# Mutations at the interface of a nanobody and enzyme IIA

The starting design is a 118-residue nanobody modelled against the glucose-specific phosphotransferase enzyme IIA component from Bacillota. Nothing here is measured: structures and outcomes alike are computed predictions.

Target sequence: MFKGLFGKKEKNNKLYAPLKGEAVLLENIEDPMFSQKILGDGIAIEPSEGKVYSPADGTVSMIADTLHAIGISTPDGLELLIHIGMDTVALKGEGYTPKVKAGDSVKKGDLLMEFDMDFIKGKGYSCVTPMIVTNMDDIKGVTPHAGAAVPGETVVVEYEK

Starting design: QVQLVESGGGLVQPGGSLRLSCAASGFTISKSLMTWVRQAPGKGPEWIAVIYRKKSLIRTDSTKGRFTISRDNAKNTLYLQMTSLKPEDTALYYCAKIDPFNDPFKYRGPGTQVTVSS

Folding the sequences together gives this model.
Amino acid sequence: MFKGLFGKKEKNNKLYAPLKGEAVLLENIEDPMFSQKILGDGIAIEPSEGKVYSPADGTVSMIADTLHAIGISTPDGLELLIHIGMDTVALKGEGYTPKVKAGDSVKKGDLLMEFDMDFIKGKGYSCVTPMIVTNMDDIKGVTPHAGAAVPGETVVVEYEK
Amino acid sequence: QVQLVESGGGLVQPGGSLRLSCAASGFTISKSLMTWVRQAPGKGPEWIAVIYRKKSLIRTDSTKGRFTISRDNAKNTLYLQMTSLKPEDTALYYCAKIDPFNDPFKYRGPGTQVTVSS
């Protein structure tokens, strides 16, 4: 079967788990900025490990000055936000170690960030990490998939263009 | 260069109404996460309301039902409609463009004073 022989006729509109842990629906997290989908639609991960991996091939569009958030742009024009923890902008970068820079090309499963879960929890912050499609007007929608999440393997979001 | 200029503040009696405006330039507000923040003397900033694309949220219980955030995309202007004003609403009100990857108060205006007093 010669998939992709005549360009990209097969669509692979899938986003893989950016963290190991438990994928949960956005509507089930407490912060209304995410649960009411103000920033867009997607999914959240309750992480079991302090490592963030790329959910897709693309380009790192931005890393927050406070290191708690990463932007990924996909080749098909999806704009992703990975927001590591709740209210964690207040940590001002403490507990986060970036492994990439803005402008870097990445592949699905590449390590983007390490974060110290014990430190962040010790400061009183949740490590729950939303992954959001921020340009929802450019797509028809997303279908989230809750459950056990394994980076690079588990599809946690499918989207329709 | 992002610029935000607030107006419409002033002195108002309890129970009164005000409409704050925030004129934006250097970016398109219809494509941006926009917010209203207030800061009373001696207190920390309070993040009141957000609007992004077709969705909005009033963040504080004390203003829910009394304040409404909106925008006029043609005028590139953000609004905060305030009703049933109380003395505790007295504060400097400013609008901000939130960058989801950075400090939510990085791009803000100088603010407009709202004073609710008899």
């Amino acid at each position: 079967m010669f998939k992709g022989l005549f360009g990209k006729k097969e669509k692979n509109n899938k986003l893989y788990a950016p963290l190991k842990g438990e994928a949960v629906l956005l509507e089930n997290i407490e912060d209304p900025m995410f649960s009411q989908k103000i920033l867009g639609d997607g999914i959240a991960i309750e992480p079991s490990e302090g490592k963030v991996y790329s959910p897709a091939d693309g380009t790192v569009s931005m890393i927050a000055d406070t290191l708690h958030a990463i932007g990924i742009s996909t080749p098909d024009g999806l704009e992703l936000l990975i927001h590591i923890g709740m209210d964690t902008v207040a940590l001002k970068g403490e507990g986060y170690t970036p492994k990439v820079k803005a402008g870097d090309s990445v592949k699905k499963g590449d390590l983007l960030m390490e974060f110290d879960m014990d430190f962040i929890k010790g400061k009183g912050y949740s490590c729950v990490t939303p992954m959001i499609v921020t340009n929802m007007d450019d797509i028809k929608g997303v279908t989230p998939h809750a459950g056990a999440a394994v980076p690079g393997e588990t599809v946690v979001v499918e989207y329709e263009k | 260069q992002v610029q935000l200029v607030e107006s419409g503040g002033g002195l108002v009696q309890p129970g009164g109404s005000l409409r704050l405006s925030c004129a934006a330039s250097g970016f398109t507000i219809s494509k941006s996460l926009m917010t209203w923040v207030r800061q009373a003397p001696g207190k920390g900033p309070e993040w009141i309301a957000v609007i992004y694309r077709k969705k909005s949220l009033i963040r504080t219980d004390s203003t829910k039902g009394r304040f409404t955030i909106s925008r006029d995309n043609a005028k590139n202007t953000l609004y905060l409609q305030m009703t049933s004003l109380k003395p505790e609403d007295t504060a400097l009100y400013y609008c901000a463009k939130i960058d989801p990857f950075n400090d939510p108060f990085k791009y803000r205006g100088p603010g407009t004073q709202v004073t609710v007093s008899s």

Residues are numbered sequentially along each chain, without an antibody numbering scheme. The binder's L33 (CDR1), W47 (framework) and V50, Y52 and L57 (CDR2) cover a hydrophobic patch formed by target P32, M33, I38 and L39, while binder R53 forms a salt bridge with target D137. In CDR3, F101 rests on a second patch, made of target M62, A64, A69, I70, G71 and L81. Binder N102 and K106 engage target D65, and binder P104 lies against target V89.

## Y to F at 52, D to E at 103, P to E at 104

With Y to F at position 52, D to E at position 103 and P to E at position 104, the binder's predicted hold on the target is stronger. F52 keeps the tyrosine's contacts with target I38 and L39. Where D103 only grazes target V89, the longer E103 lies against it and hydrogen-bonds to target H83. Position 104 gives up V89, and F101 loses target A64. The added reach at 103 may explain the gain, although no mutation is isolated. This candidate becomes the working design.

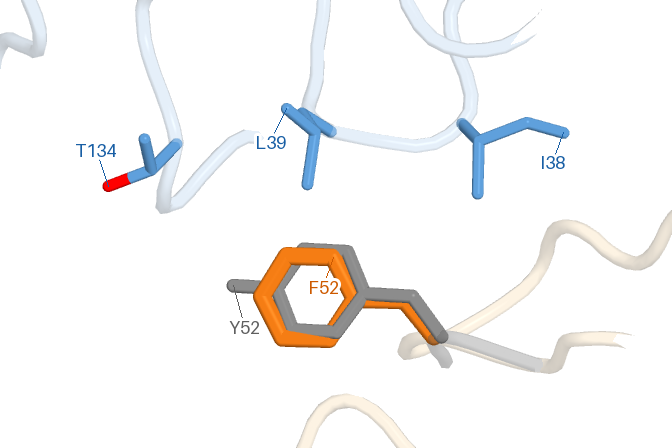
Y to F at position 52, with the old side chain gray, the new one orange and target I38, L39 and T134 blue. The close-ups each come from a single predicted structure, whose polar contacts are dashed; only those that persist from model to model count as bonds in the text.

## F to R at 52, P to L at 100, F to H at 101

The prediction flags an affinity loss for F to R at position 52, P to L at position 100 and F to H at position 101. R52 trades hydrophobic packing for a hydrogen bond to the backbone of target T134. L100 gains target L39, but H101 retains only target M62, and the binder shifts. Placing polar groups on both hydrophobic patches is a likely cost.

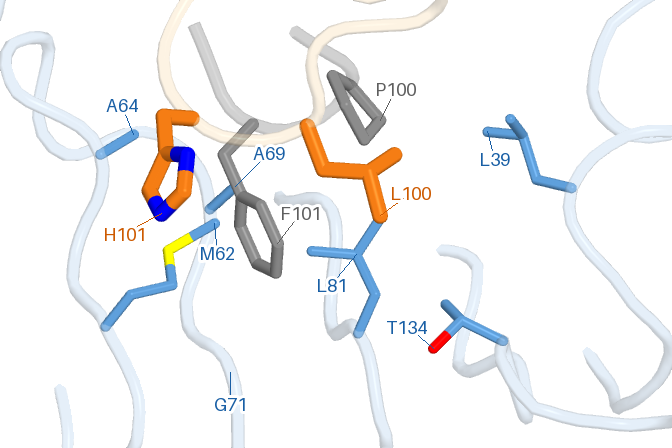
F to H at position 101 and P to L at position 100, near target L39, M62 and L81.

## L to V at 33, N to G at 102

The predicted affinity with L to V at position 33 and N to G at position 102 trails that of the working design. The shorter V33 loses target L39, and G102 gives up the hydrogen bond to the backbone of target D65. Binder E103 also leaves target H83 and V89, suggesting that glycine loosens CDR3.

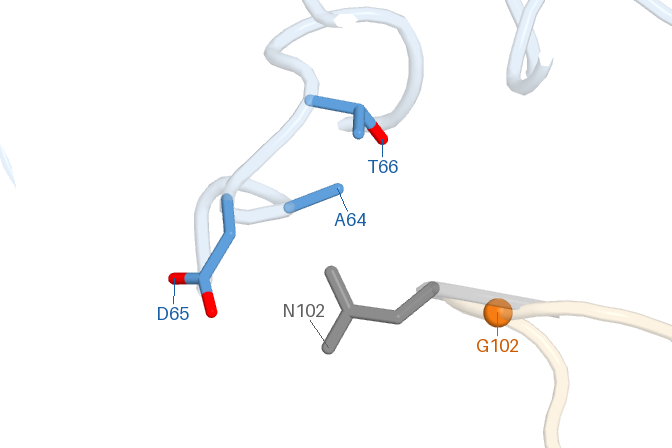
N to G at position 102, beside target A64, D65 and T66.

## L to Y at 57, N to E at 102, E to D at 103

Together, L to Y at position 57, N to E at position 102 and E to D at position 103 are predicted to reduce affinity. Y57 adds contact with target Q36, but E102 loses target D65, perhaps through charge repulsion, and the shorter D103 no longer reaches target H83.

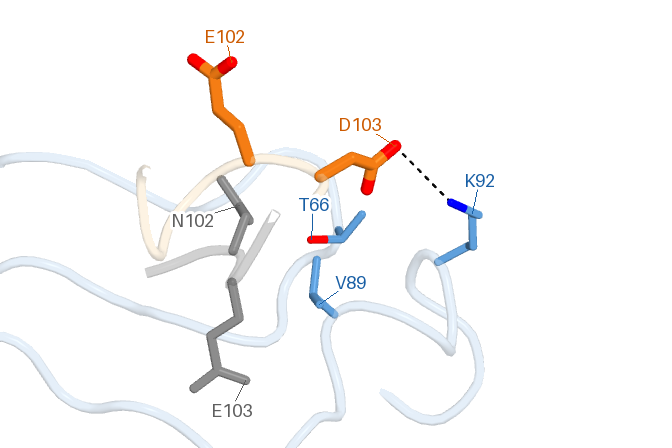
E to D at position 103 and N to E at position 102, near target T66, V89 and K92, with the old binder laid onto the new pose.

## L to V at 33, F to L at 52, E to L at 103

For L to V at position 33, F to L at position 52 and E to L at position 103, computed binding is far weaker than the working design's. The candidate cannot be placed reliably on the target, so no new contacts can explain the loss.

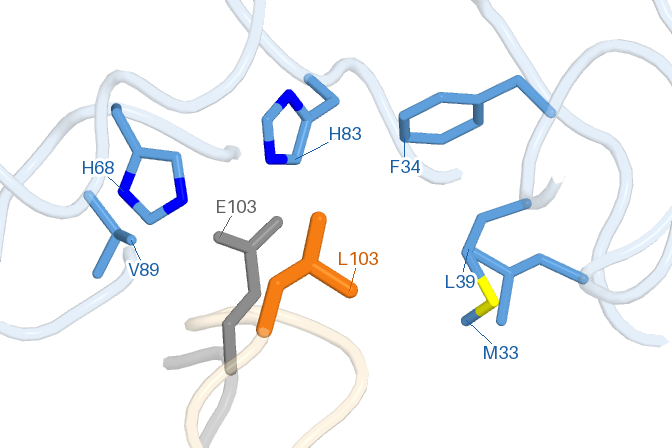
E to L at position 103, with target H68, H83 and V89.

## F to V at 101

By the model's reckoning, F to V at position 101 makes a weaker binder. Valine keeps target M62, L81 and a backbone hydrogen bond to H68, and picks up A64, but loses I70 and G71. A small hydrophobic side chain apparently cannot cover this surface as the ring does.

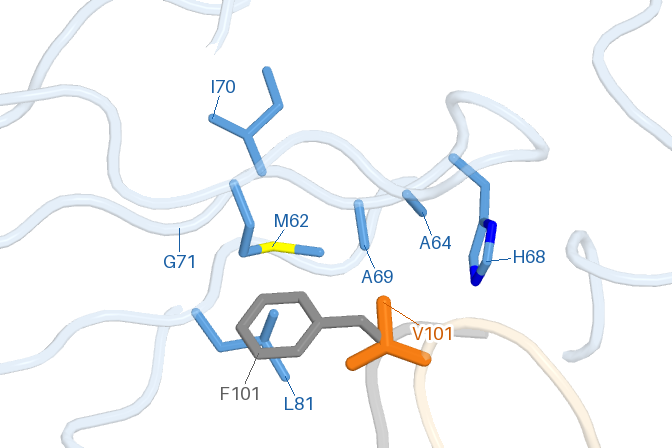
F to V at position 101, among target M62, I70, G71 and L81.

## L to E at 57

With L to E at position 57, the binder's modelled hold is weaker. Glutamate hydrogen-bonds to target Q36 but abandons leucine's packing against P32 and I38, and binder V50 loses target M33. The polar bond seems a poor exchange for nonpolar contact.

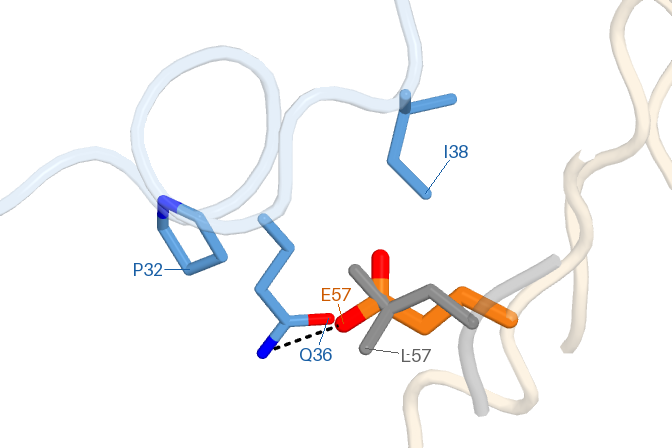
L to E at position 57, beside target P32, Q36 and I38.

## K to L at 54

The prediction flags an affinity gain for K to L at position 54. Lysine only brushes target D137, whereas leucine settles against both M136 and D137, and binder F52 gains target T134. Despite the nearby acid, this position appears to benefit more from packing than from positive charge. L54 joins the working design.

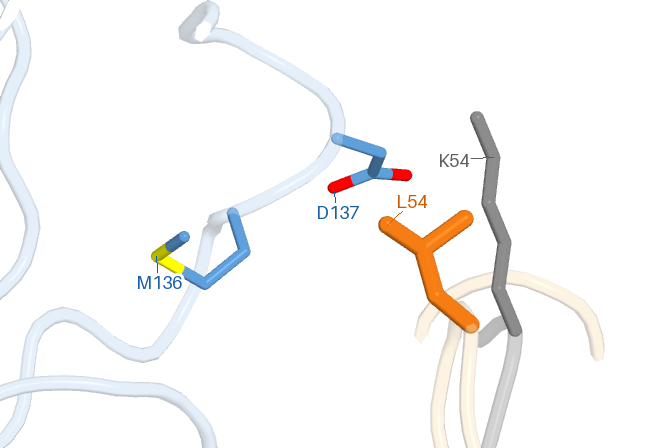
K to L at position 54, beside target M136 and D137.

## V to T at 50, L to D at 54

The computed affinity with V to T at position 50 and L to D at position 54 falls far below the working design's. T50 still meets target M33, but D54 loses M136 and D137, and binder F101 loses its backbone bond to target H68. Repulsion between D54 and target D137 is plausible, though threonine may share the cost.

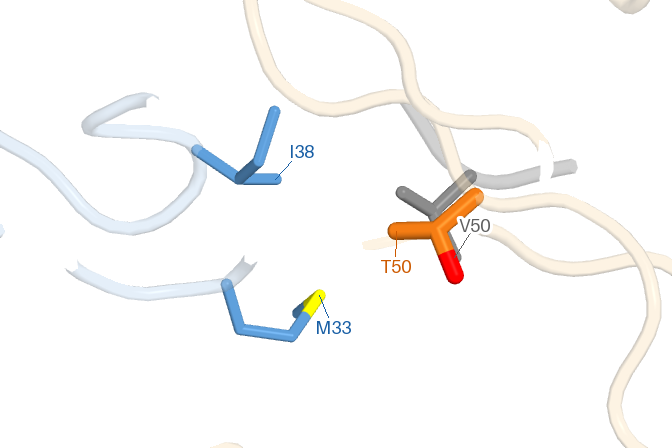
V to T at position 50, beside target M33 and I38.

## F to Q at 101

F to Q at position 101 is predicted to reduce affinity. Glutamine reaches target M62 and L81 but loses A69, I70, G71 and the backbone bond to H68. Its flexible, polar side chain probably suits this nonpolar surface poorly.

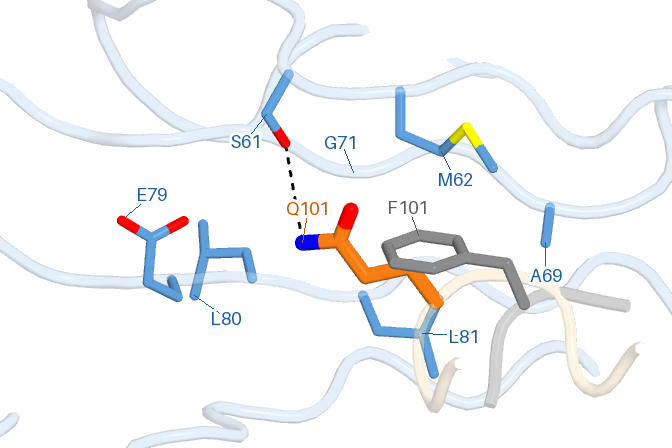
F to Q at position 101, among target M62, A69, G71 and L81.

## T to S at 28, P to I at 100

For T to S at position 28 with P to I at position 100, predicted binding is stronger than the working design's. Position 28 makes no lasting target contact in either form. Isoleucine packs against target L39, which proline only skims, making it the likelier contributor. Both mutations are carried forward.

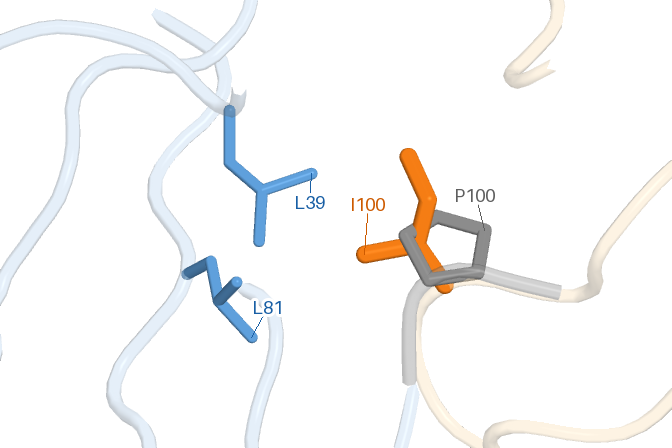
P to I at position 100, beside target L39 and L81.

## L to V at 33, F to L at 101

By the model's reckoning, L to V at position 33 with F to L at position 101 makes a far weaker binder. V33 loses target M33, which L33 touches in the working design. L101 keeps only target M62 and A69, and binder E103 loses a hydrogen bond to target H68. Thinning both hydrophobic patches at once may explain the size of the loss.

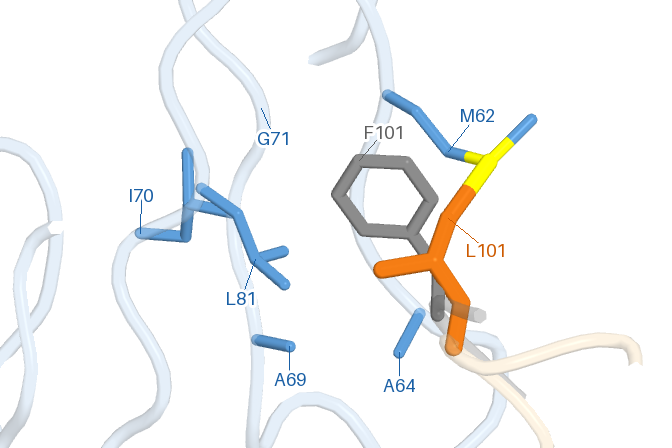
F to L at position 101, among target M62, A69 and L81.

## S to T at 56, F to P at 101

With S to T at position 56 and F to P at position 101, the expected hold is weaker. Either residue at 56 scarcely meets target I38. P101 retains target M62 and A64 and makes a backbone bond to H68, but loses A69, I70, G71 and L81, again pointing to the missing aromatic ring.

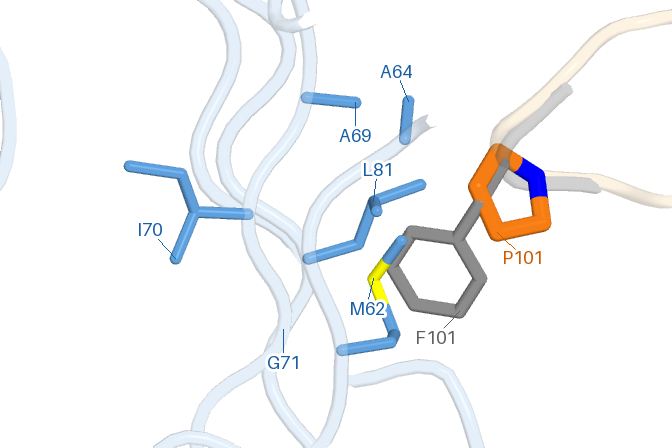
F to P at position 101, among target M62, A64 and L81.

## R to K at 53

The prediction flags a large affinity loss for R to K at position 53. Lysine preserves the salt bridge to target D137 but loses arginine's hydrogen bond to the T134 backbone and its contact with N135. Binder F52 also loses target T134, and binder L54 leaves target M136 and D137. Charge alone seems insufficient to seat this part of CDR2.

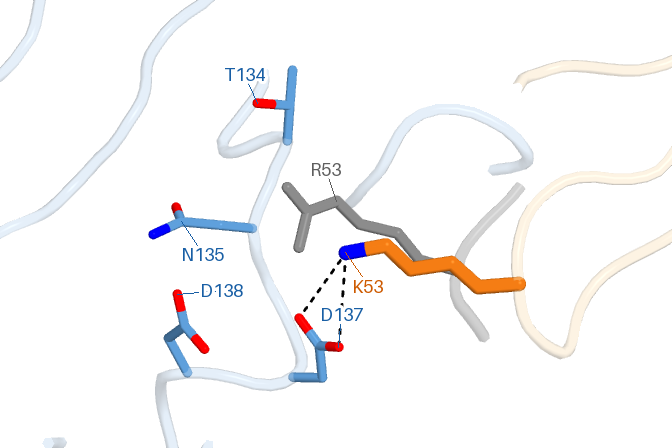
R to K at position 53, beside target T134, N135 and D137.

## R to N at 53

The predicted affinity with R to N at position 53 trails the working design's. Asparagine keeps the bond to the target T134 backbone and touches D137, but loses the salt bridge and N135, while binder L54 loses target M136. The milder penalty than lysine's suggests that the backbone bond and neighboring packing matter more than charge.

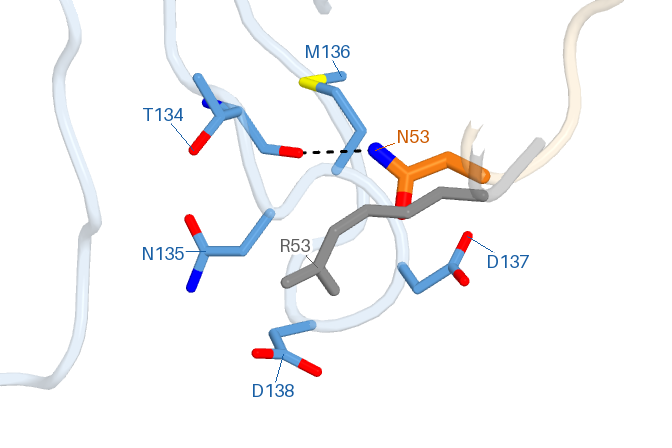
R to N at position 53, beside target T134, M136 and D137.

## N to Y at 102

For N to Y at position 102, computed binding is weaker than the working design's. Tyrosine touches target A64 and D65 and hydrogen-bonds to D65, but asparagine's bond to that residue's backbone is gone. That difference may matter, though the contacts do not clearly explain the result.

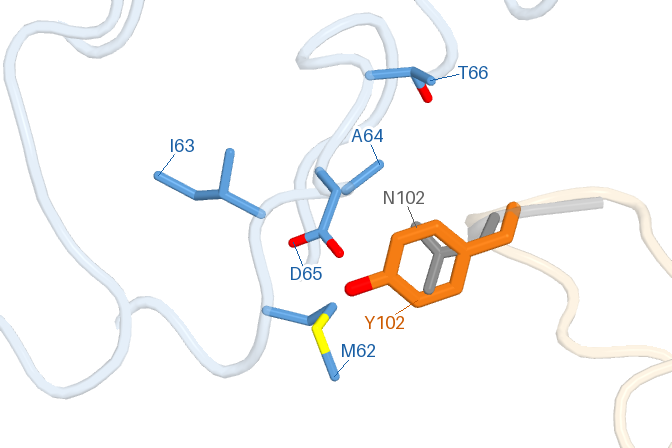
N to Y at position 102, beside target A64 and D65.

## F to P at 52, L to V at 54

By the model's reckoning, F to P at position 52 with L to V at position 54 makes a far weaker binder. The replaced residues pack against target I38, L39, T134, M136 and D137, but the candidate has no dependable placement for comparison. Proline may distort CDR2, although its effect cannot be separated from valine's.

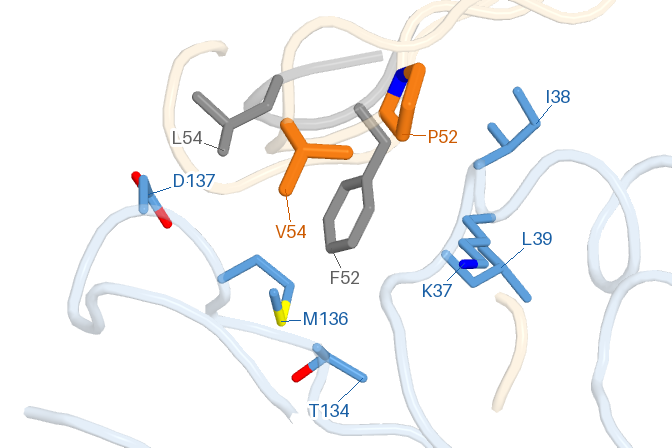
F to P at position 52 and L to V at position 54, laid onto the earlier design's pose near target I38, L39, M136 and D137.

## The final design and what the target favors

The best design carries S28, F52, L54, I100, E103 and E104. It is predicted to bind far better than the starting design, with a confidently modelled interface.

Final design: QVQLVESGGGLVQPGGSLRLSCAASGFSISKSLMTWVRQAPGKGPEWIAVIFRLKSLIRTDSTKGRFTISRDNAKNTLYLQMTSLKPEDTALYYCAKIDIFNEEFKYRGPGTQVTVSS

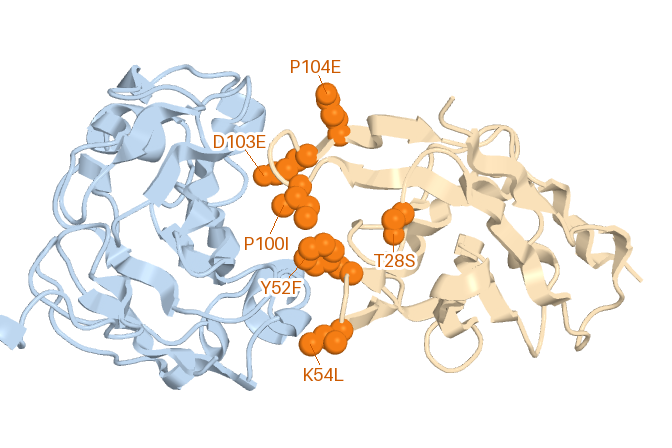
The final complex, with the target pale blue, the binder pale orange and side chains that differ from the start as orange spheres.

The predictions favor a binder that covers both hydrophobic patches and forms hydrogen bonds at their edges. Phenylalanine at binder position 101 spans the target surface around M62 and L81, and every candidate replacing it fares worse. Binder L33, V50, F52, L57 and I100 supply nonpolar contact with target M33, I38 and L39, while leucine at 54 extends the packing to target M136 and D137.

The favored polar residues have particular shapes and lengths: arginine at 53 for both the target T134 backbone and D137, asparagine at 102 for the target D65 backbone, and probably glutamate at 103 for target H68 and H83. The predictions disfavor smaller or polar residues at 101, an acid at 57, tyrosine at 102, and asparagine or even lysine at 53. With less certainty, because they appear only alongside other mutations, they also argue against valine at 33, a nonaromatic residue at 52 and an acid at 54 or 102.